# Minibinder mutations against methionine–tRNA ligase

The target was methionine–tRNA ligase from candidate-phyla bacteria.

Target sequence: MKPLITYDDFAKLDIRVGTVINCEEKEGSEKLLRLTVDFGEHGMRNILSGIKKWYKPSDLIGKQFVFVFNLAPRKMMGEESEGMILAAEGKKPQPLKPKSKVPPGAPIL

Starting binder sequence: GEDDDQVIFRDENGKVVLAIDLDSPDLERYVEPMLKIFEGKSPEAVRAFFERNLEGMNERQRAVARELLREVLRALQ

In silico complex, binder last:
């Protein structure tokens, strides 16, 4: 079990719903998909995710998922990723979704 | 998908490449993603892409797609 955190620690996270408006396979990668994610008034983000083995672009485009919005940008195969999709771990990762459609950029509390 | 809440754009092979909410109040934010799709393409190719996609759309979807085309063409000037 991970150590306990304070509410102030949790409050540092900016977690939001985003709508995937475009998705492409990363050139030369067996693992990475490139997501263009609409966060509404907070803008569009380029986010890379290592779920290519289990998902094709048509599985993701048009759908909403939950993202960490304030993760420091990371380079993945020479391309910057501006956030992280949250997924339940298992044999096939399960990206988290809102129960029903919400405005893009809606915060998770 | 088959969701009437969205405008779906497909490539020449029928694969989905872009999804846009019909109720979006600001179509300008979709322009940059569309410009990436059209990188290196002529205005004629951009119009052909939209025209091909319009054939499968209902009237609400076509109205949004036409407005987006206007925004994309404006951005190319």
């Amino acid at each position: 079990m991970k150590p306990l955190i304070t509410y102030d620690d949790f409050a540092k996270l900016d977690i939001r719903v985003g709508t995937v408006i475009n998705c492409e396979e990363k050139e030369g990668s067996e693992k990475l998909l490139r997501l263009t994610v609409d966060f509404g008034e907070h803008g569009m983000r380029n986010i890379l995710s290592g779920i290519k083995k289990w998902y094709k672009p048509s599985d993701l485009i048009g759908k909403q998922f939950v993202f960490v919005f304030n993760l420091a940008p990371r380079k993945m195969m020479g391309e910057e990723s501006e956030g992280m999709i949250l997924a339940a771990e298992g044999k096939k990762p399960q990206p988290l979704k809102p129960k029903s459609k919400v405005p893009p950029g809606a915060p998770i509390l | 998908g088959e969701d009437d809440d969205q405008v779906i754009f497909r490539d020449e092979n029928g694969k989905v490449v872009l999804a846009i909410d019909l109720d979006s109040p600001d179509l300008e934010r979709y322009v940059e993603p569309m410009l990436k799709i059209f990188e290196g393409k002529s205005p004629e190719a951009v119009r052909a892409f939209f025209e091909r996609n319009l054939e499968g759309m209902n009237e609400r979807q076509r109205a949004v797609a036409r407005e987006l085309l206007r925004e994309v063409l404006r951005a190319l000037q």

All structures and binding outcomes here were computed predictions, and none was checked by experiment.

## The binder's helix and strands

Design 1. Flagging Arg29Ser: predicted to be far looser than the starting binder, which stayed the current lead. Arg29, in the binder's first helix, had formed a salt bridge with target Asp38 and rested against target Met44. The serine variant could not be placed reliably on the target. Serine has neither arginine's charge nor its reach, and the starting interface may have depended on them.

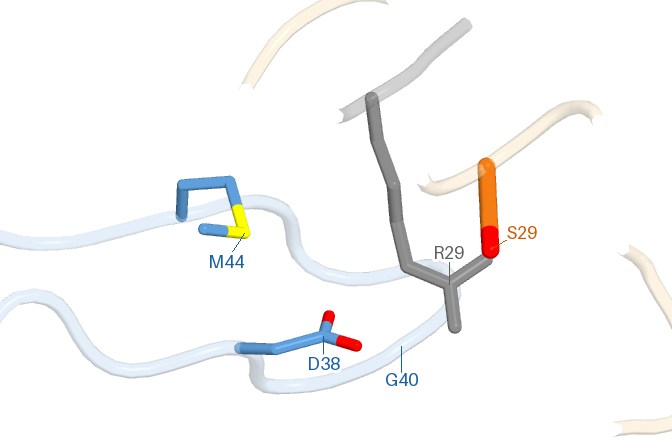
Arg29Ser, with the old side chain in gray, the new one in orange, and target Asp38, Gly40 and Met44 in blue. In every panel, a dashed line is a polar contact in that particular model; the text goes by what most predictions agree on, which may be fewer bonds.

Design 2. Binding was examined for the Ala19Ser variant, and the predicted result was a loss relative to the current lead. Ala19, on the binder's second strand, had shared a backbone hydrogen bond with target Ile21 and touched target Ile61. No dependable binding mode emerged for serine, whose hydroxyl perhaps suited these nonpolar neighbors poorly.

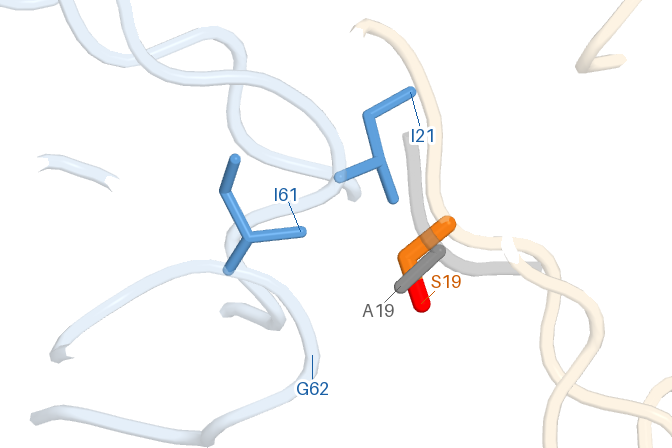
Ala19Ser with target Ile21, Ile61 and Gly62.

Design 3. When Gln6Asn was made in the binder's first strand, predicted binding went down. Gln6 had lain against target Gly62 and hydrogen-bonded to its backbone. Asparagine keeps the amide but is one methylene shorter, so it may have fallen short of that surface, although its placement was too uncertain to tell.

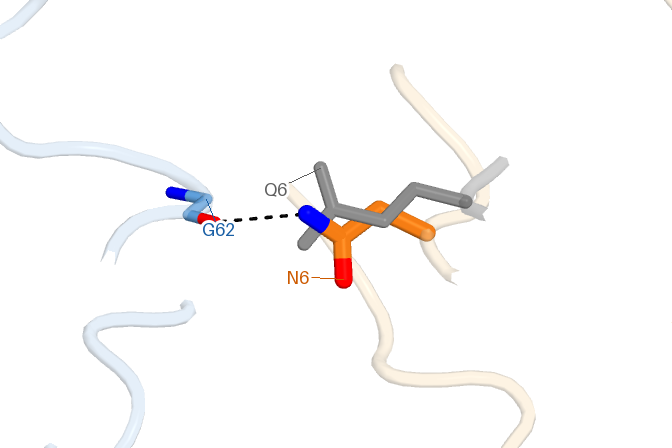
Gln6Asn with target Gly62.

Design 4. The Pro33Tyr variant seemed, as modelled, to bind less strongly than the current lead. Pro33 had sat against target Ile21 from the binder's helix. The tyrosine variant found no convincing position on the target, so there were no new contacts to explain the loss.

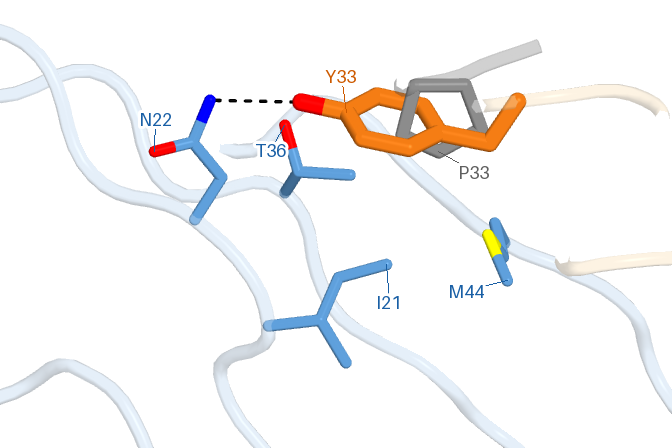
Pro33Tyr with target Ile21, Asn22, Thr36 and Met44.

Design 5. Flagging Arg29Tyr: expected to be far looser than the current lead. The bound arrangement was again unresolved. Tyrosine could in principle cover target Met44 but cannot replace the salt bridge to target Asp38, which suggested that bulk alone was insufficient in this starting sequence.

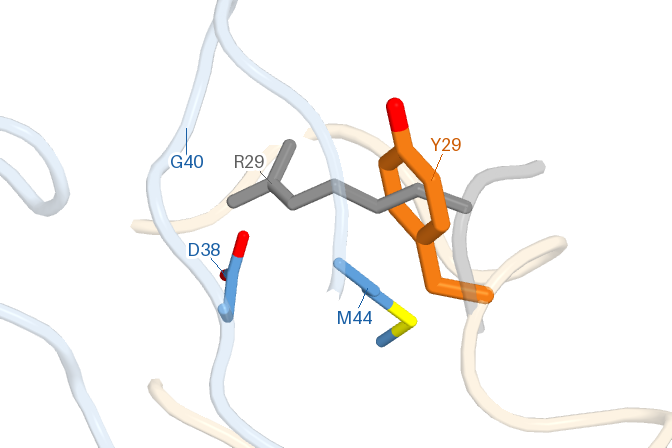
Arg29Tyr with target Asp38, Gly40 and Met44.

## Around target Ile21 and Gly62

Design 6. Binding was examined for Leu18Phe, and the computed result was a large gain over the current lead. On the binder's second strand, leucine had touched only target Ile21, whereas phenylalanine covered both Ile21 and Asn22. The broad ring probably fitted this stretch of target strand more fully.

Elsewhere, binder Val16 reached target Ser58, and binder Arg29 hydrogen-bonded to the backbone of target Gly40. Binder Asp21 no longer sat near the like-charged target Asp38, possibly easing repulsion, while binder Ala19 lost contact with target Ile61. Leu18Phe was carried forward.

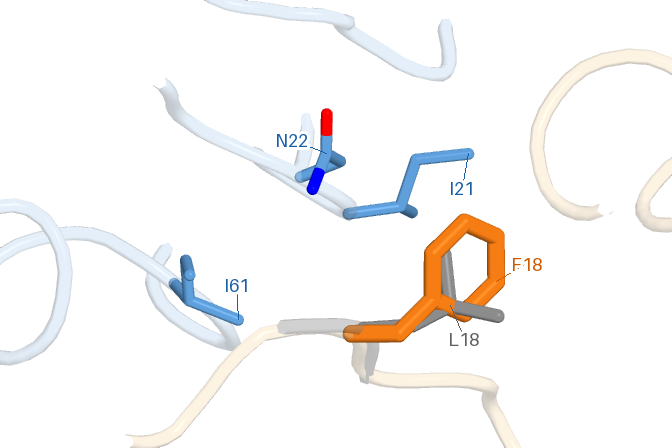
Leu18Phe with target Ile21, Asn22 and Ile61.

Design 7. With Pro33Val made in the helix, predicted binding went down. Proline in the current lead touched target Ile21 and Thr36, as did valine, and binder Ile37 gained a contact with target Asn22. These contacts did not explain the loss, and proline was kept.

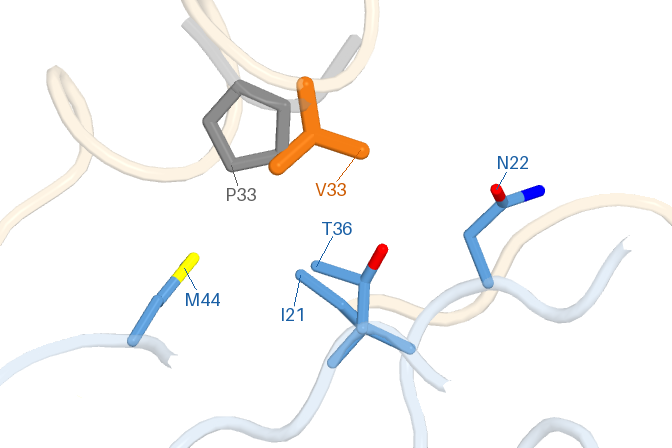
Pro33Val with target Ile21, Asn22, Thr36 and Met44.

Design 8. The Gln6Ile variant appeared, in the prediction, to bind more strongly than the current lead. Isoleucine gave up the hydrogen bond to target Gly62 but stayed against that residue and also met target Lys101. A branched hydrocarbon favors strand geometry and plausibly suited both the exposed glycine backbone and the nonpolar stem of lysine.

Binder Asp21 gained a hydrogen bond to target Thr19 and close contact with target Thr19 and Pro104. The binder lost the salt bridges from Asp5 to target Lys101 and from Arg29 to target Asp38, along with Val17's backbone hydrogen bond to target Asn22. Gln6Ile joined Leu18Phe in the current lead.

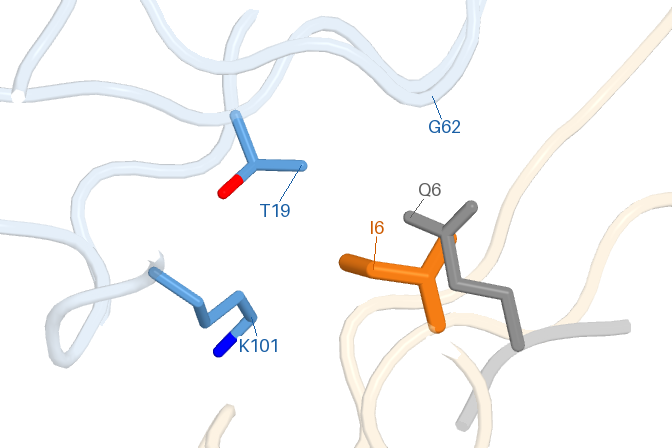
Gln6Ile with target Thr19, Gly62 and Lys101.

## The second strand, the helix and the loop between them

Design 9. Flagging Ala19His, Asp21Tyr, Arg29Tyr and Tyr30Met together: predicted to be far looser than the current lead. The changes removed Asp21's salt bridge to target Lys101 and its hydrogen bond to target Thr19. They also replaced Tyr30, which had hydrogen-bonded to target Asp38 and lain across target Ile21 and Met44, and Arg29, which had met target Gly40 and Met44. Histidine added bulk beside the backbone pairing with target Ile21. No trustworthy complex emerged, and no single mutation could be blamed.

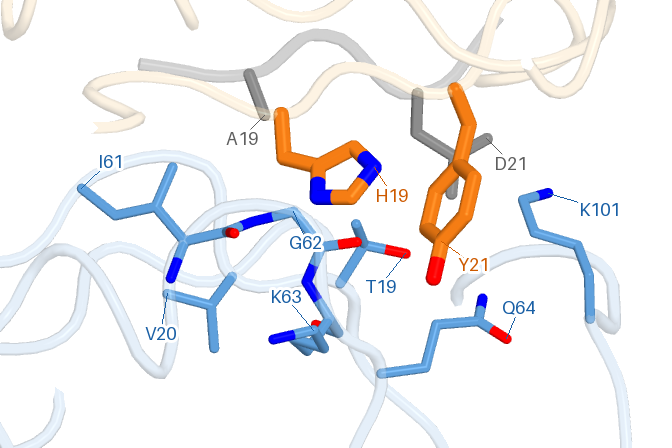
Asp21Tyr and Ala19His, with the variant laid onto the earlier design's pose near target Thr19, Val20, Ile61, Gly62 and Lys101.

Design 10. Binding was examined for Pro33Val, now alongside Ile6, and the predicted result was parity with the current lead. Valine again kept the contacts with target Ile21 and Thr36, and binder Ile37 met target Asn22, while binder Phe18 left target Ile21 and Asn22. The earlier loss did not recur, so the effect apparently depended on the surrounding sequence. Proline stayed.

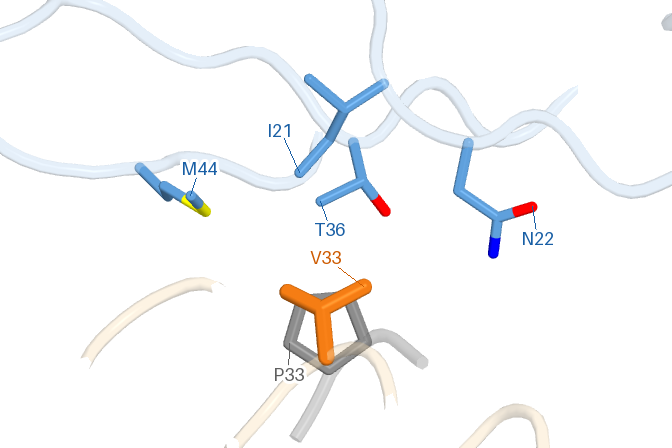
Pro33Val with target Ile21, Asn22, Thr36 and Met44.

Design 11. When Ile37Ala was made in the helix, predicted binding stayed about level. Ile37 had only grazed target Asn22, and alanine made no lasting contact, consistent with a peripheral position. Binder Arg29 regained its salt bridge to target Asp38, while packing was lost between binder Pro25 and target Glu41 and between binder Tyr30 and target Asp38. The mutation was not kept.

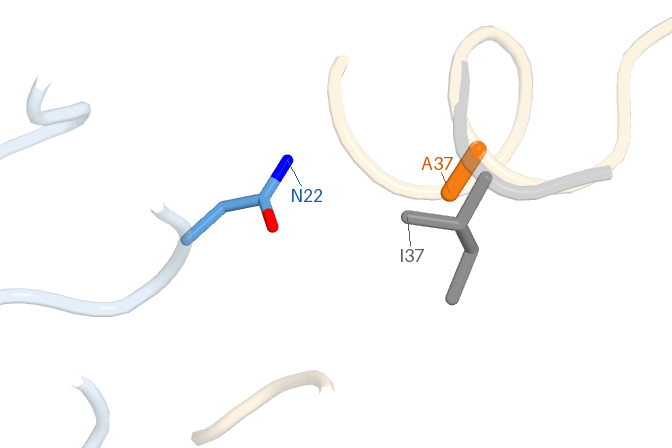
Ile37Ala with target Asn22.

Design 12. The variant combining Val16Tyr, Pro25Arg, Arg29Tyr and Pro33Phe seemed, as computed, to bind about as strongly as the current lead. In the binder's loops, Tyr16 kept valine's contacts with target Ser58 and Ile61, while Arg25 lost proline's with target Gly40 and Glu41. Tyr29 stayed on target Met44, exchanging the hydrogen bond to target Gly40 for contact with Gly43. Phe33 added target Asn22 to Ile21 and Thr36.

Binder Ile8 reached target Ile61 and binder Val17 recovered its hydrogen bond to target Asn22, but binder Phe18 lost its contacts. Gains and losses may have cancelled, and nothing was carried forward.

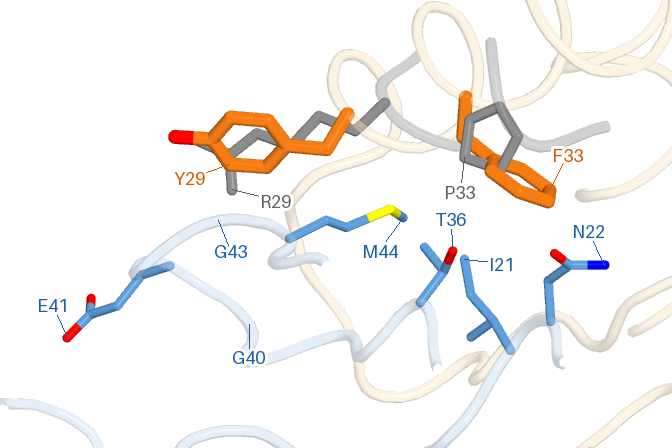
Arg29Tyr and Pro33Phe with target Ile21, Asn22, Thr36, Gly40, Gly43 and Met44.

Design 13. Flagging Arg29His: probably indistinguishable from the current lead in predicted binding. Histidine remained against target Met44 but lost the hydrogen bond to target Gly40. Arginine's salt bridge was already absent in this lead, which may explain why replacing it cost less than at the start. The lead was unchanged.

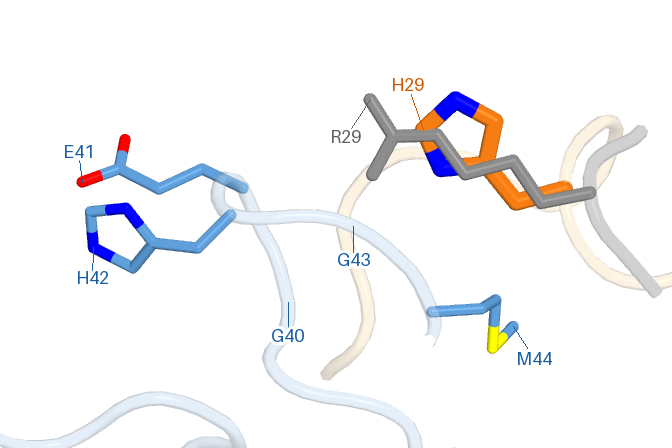
Arg29His with target Gly40, Glu41, His42, Gly43 and Met44.

Design 14. Binding was examined for Pro25Val, and the modelled result was parity with the current lead. This loop proline had touched target Gly40 and Glu41, while valine kept only Glu41. Binder Asp5 also slipped away from target Lys101. Neither lost contact appeared essential, and the mutation was not adopted.

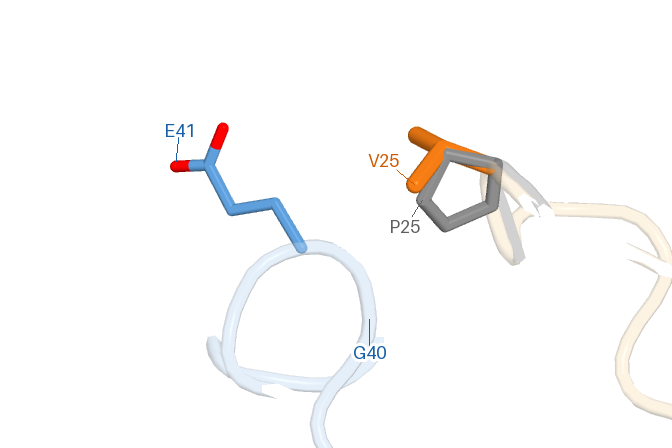
Pro25Val with target Gly40 and Glu41.

## The strands and loops facing target Ile61 and Lys101

Design 15. With Asp5Arg, Val16Asn, Phe18Met and Lys36His made together, predicted binding went down. In the binder's loops, Arg5 traded contact with target Lys101 for a hydrogen bond to the backbone of target Val102. Asn16 formed hydrogen bonds with target Ser58 and Ile61, where valine had simply rested. Met18 still covered target Ile21 and Asn22, and helix position 36 still only brushed target Glu24.

Binder Asp21 and Asp23 both lost their salt bridges to target Lys101, and binder Pro33 lost target Thr36. Those losses may have outweighed the new hydrogen bonds, but the individual mutations could not be judged.

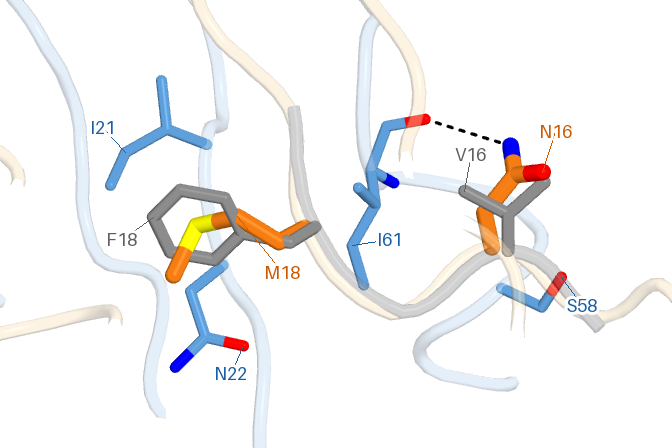
Phe18Met and Val16Asn with target Ile21, Asn22, Ser58 and Ile61.

Design 16. The Ile6Ser variant seemed, in the prediction, to bind far less strongly than the current lead. Isoleucine had fitted against target Gly62 and Lys101, which serine scarcely reached. Together with the asparagine result, this suggested that binder position 6 needed enough reach and nonpolar surface to fill that space.

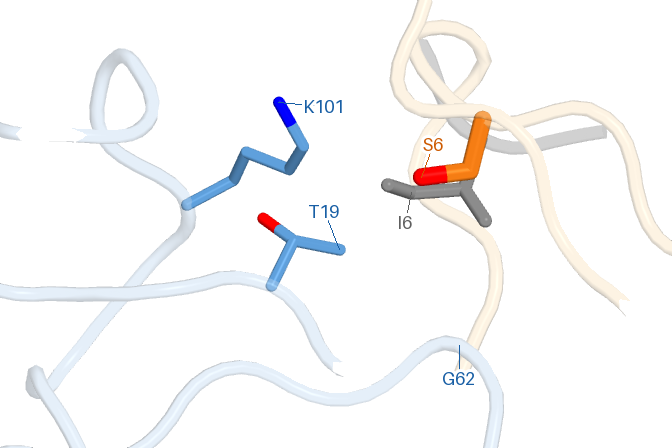
Ile6Ser with target Thr19, Gly62 and Lys101.

Design 17. Flagging Ala19Gly: predicted to be looser than the current lead. The backbone hydrogen bond with target Ile21 survived, so the contacts gave no explanation. Glycine's flexibility may have made the binder's strand more costly to hold in place.

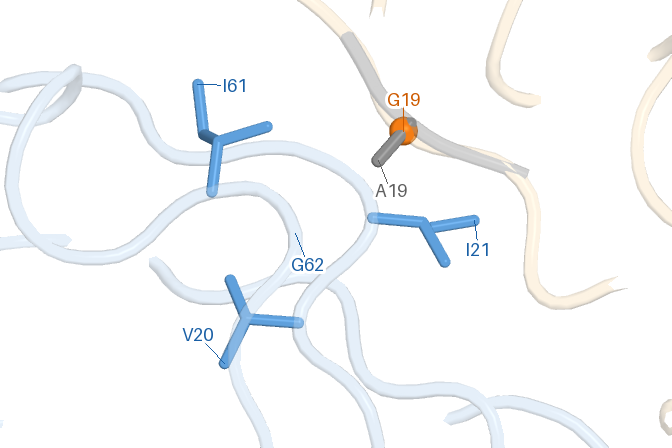
Ala19Gly with target Val20, Ile21, Ile61 and Gly62.

Design 18. Binding was examined for Ile8Leu, Asp23Glu, Asp26Arg and Arg29Ser together, and the predicted result was a gain over the current lead. In the binder's loop, the longer Glu23 kept the salt bridge to target Lys101 and also reached target Pro103. Strand residue Leu8, like isoleucine, only skimmed target Ile61 and Gly62, and loop position 26 had no persistent contact before or after. Ser29 touched target Met44 without arginine's hydrogen bond to target Gly40, and binder Val16 lost target Ser58.

The added reach of Glu23 was one possible contributor, but no design isolated it. Arg29Ser, so costly at the start, was accommodated in this setting. All four mutations were carried forward.

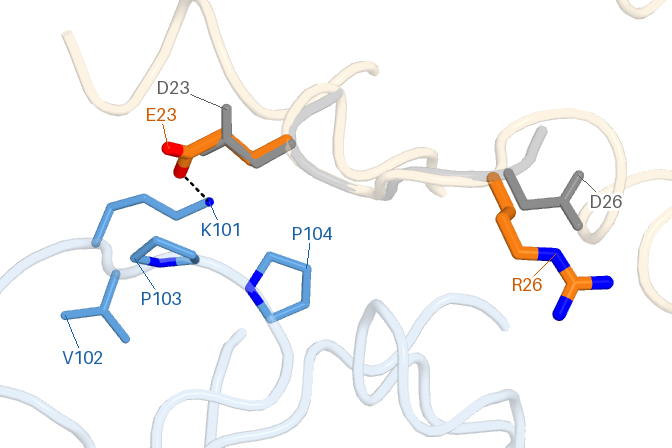
Asp23Glu and Asp26Arg with target Lys101, Val102, Pro103 and Pro104.

## The whole interface

Design 18 was the best overall, carrying Gln6Ile, Ile8Leu, Leu18Phe, Asp23Glu, Asp26Arg and Arg29Ser. It was predicted to bind far better than the starting binder, and its interface was modelled with confidence.

Final binder sequence: GEDDDIVLFRDENGKVVFAIDLESPRLESYVEPMLKIFEGKSPEAVRAFFERNLEGMNERQRAVARELLREVLRALQ

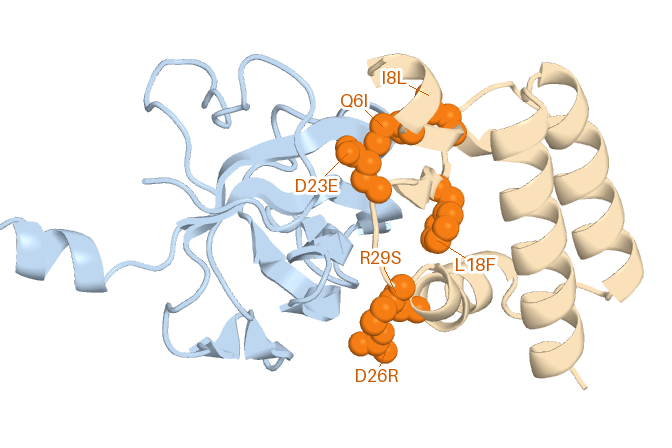
The final complex, with the target in pale blue, the binder in pale orange and the side chains that differ from the start as orange spheres.

The predictions favored a binder strand paired with the backbone of target Ile21, with alanine at binder position 19 and phenylalanine at 18 spreading over target Ile21 and Asn22. They also favored a substantial nonpolar side chain, isoleucine, at binder position 6 against target Gly62 and Lys101. Single mutations supported each of these choices.

The best design also had acidic binder residues at 21 and 23 paired with target Lys101, and binder Tyr30 spanning target Ile21, Asp38 and Met44, although these positions were only ever changed in groups. No replacement improved on binder Pro33 against target Ile21 and Thr36. Binder positions 25 and 37 were more forgiving, and position 29 tolerated other residues only in later leads, where arginine no longer bridged to target Asp38.

The predictions argued against short polar residues at binder position 6, serine or glycine at 19, and combinations that gave up the salt bridges to target Lys101.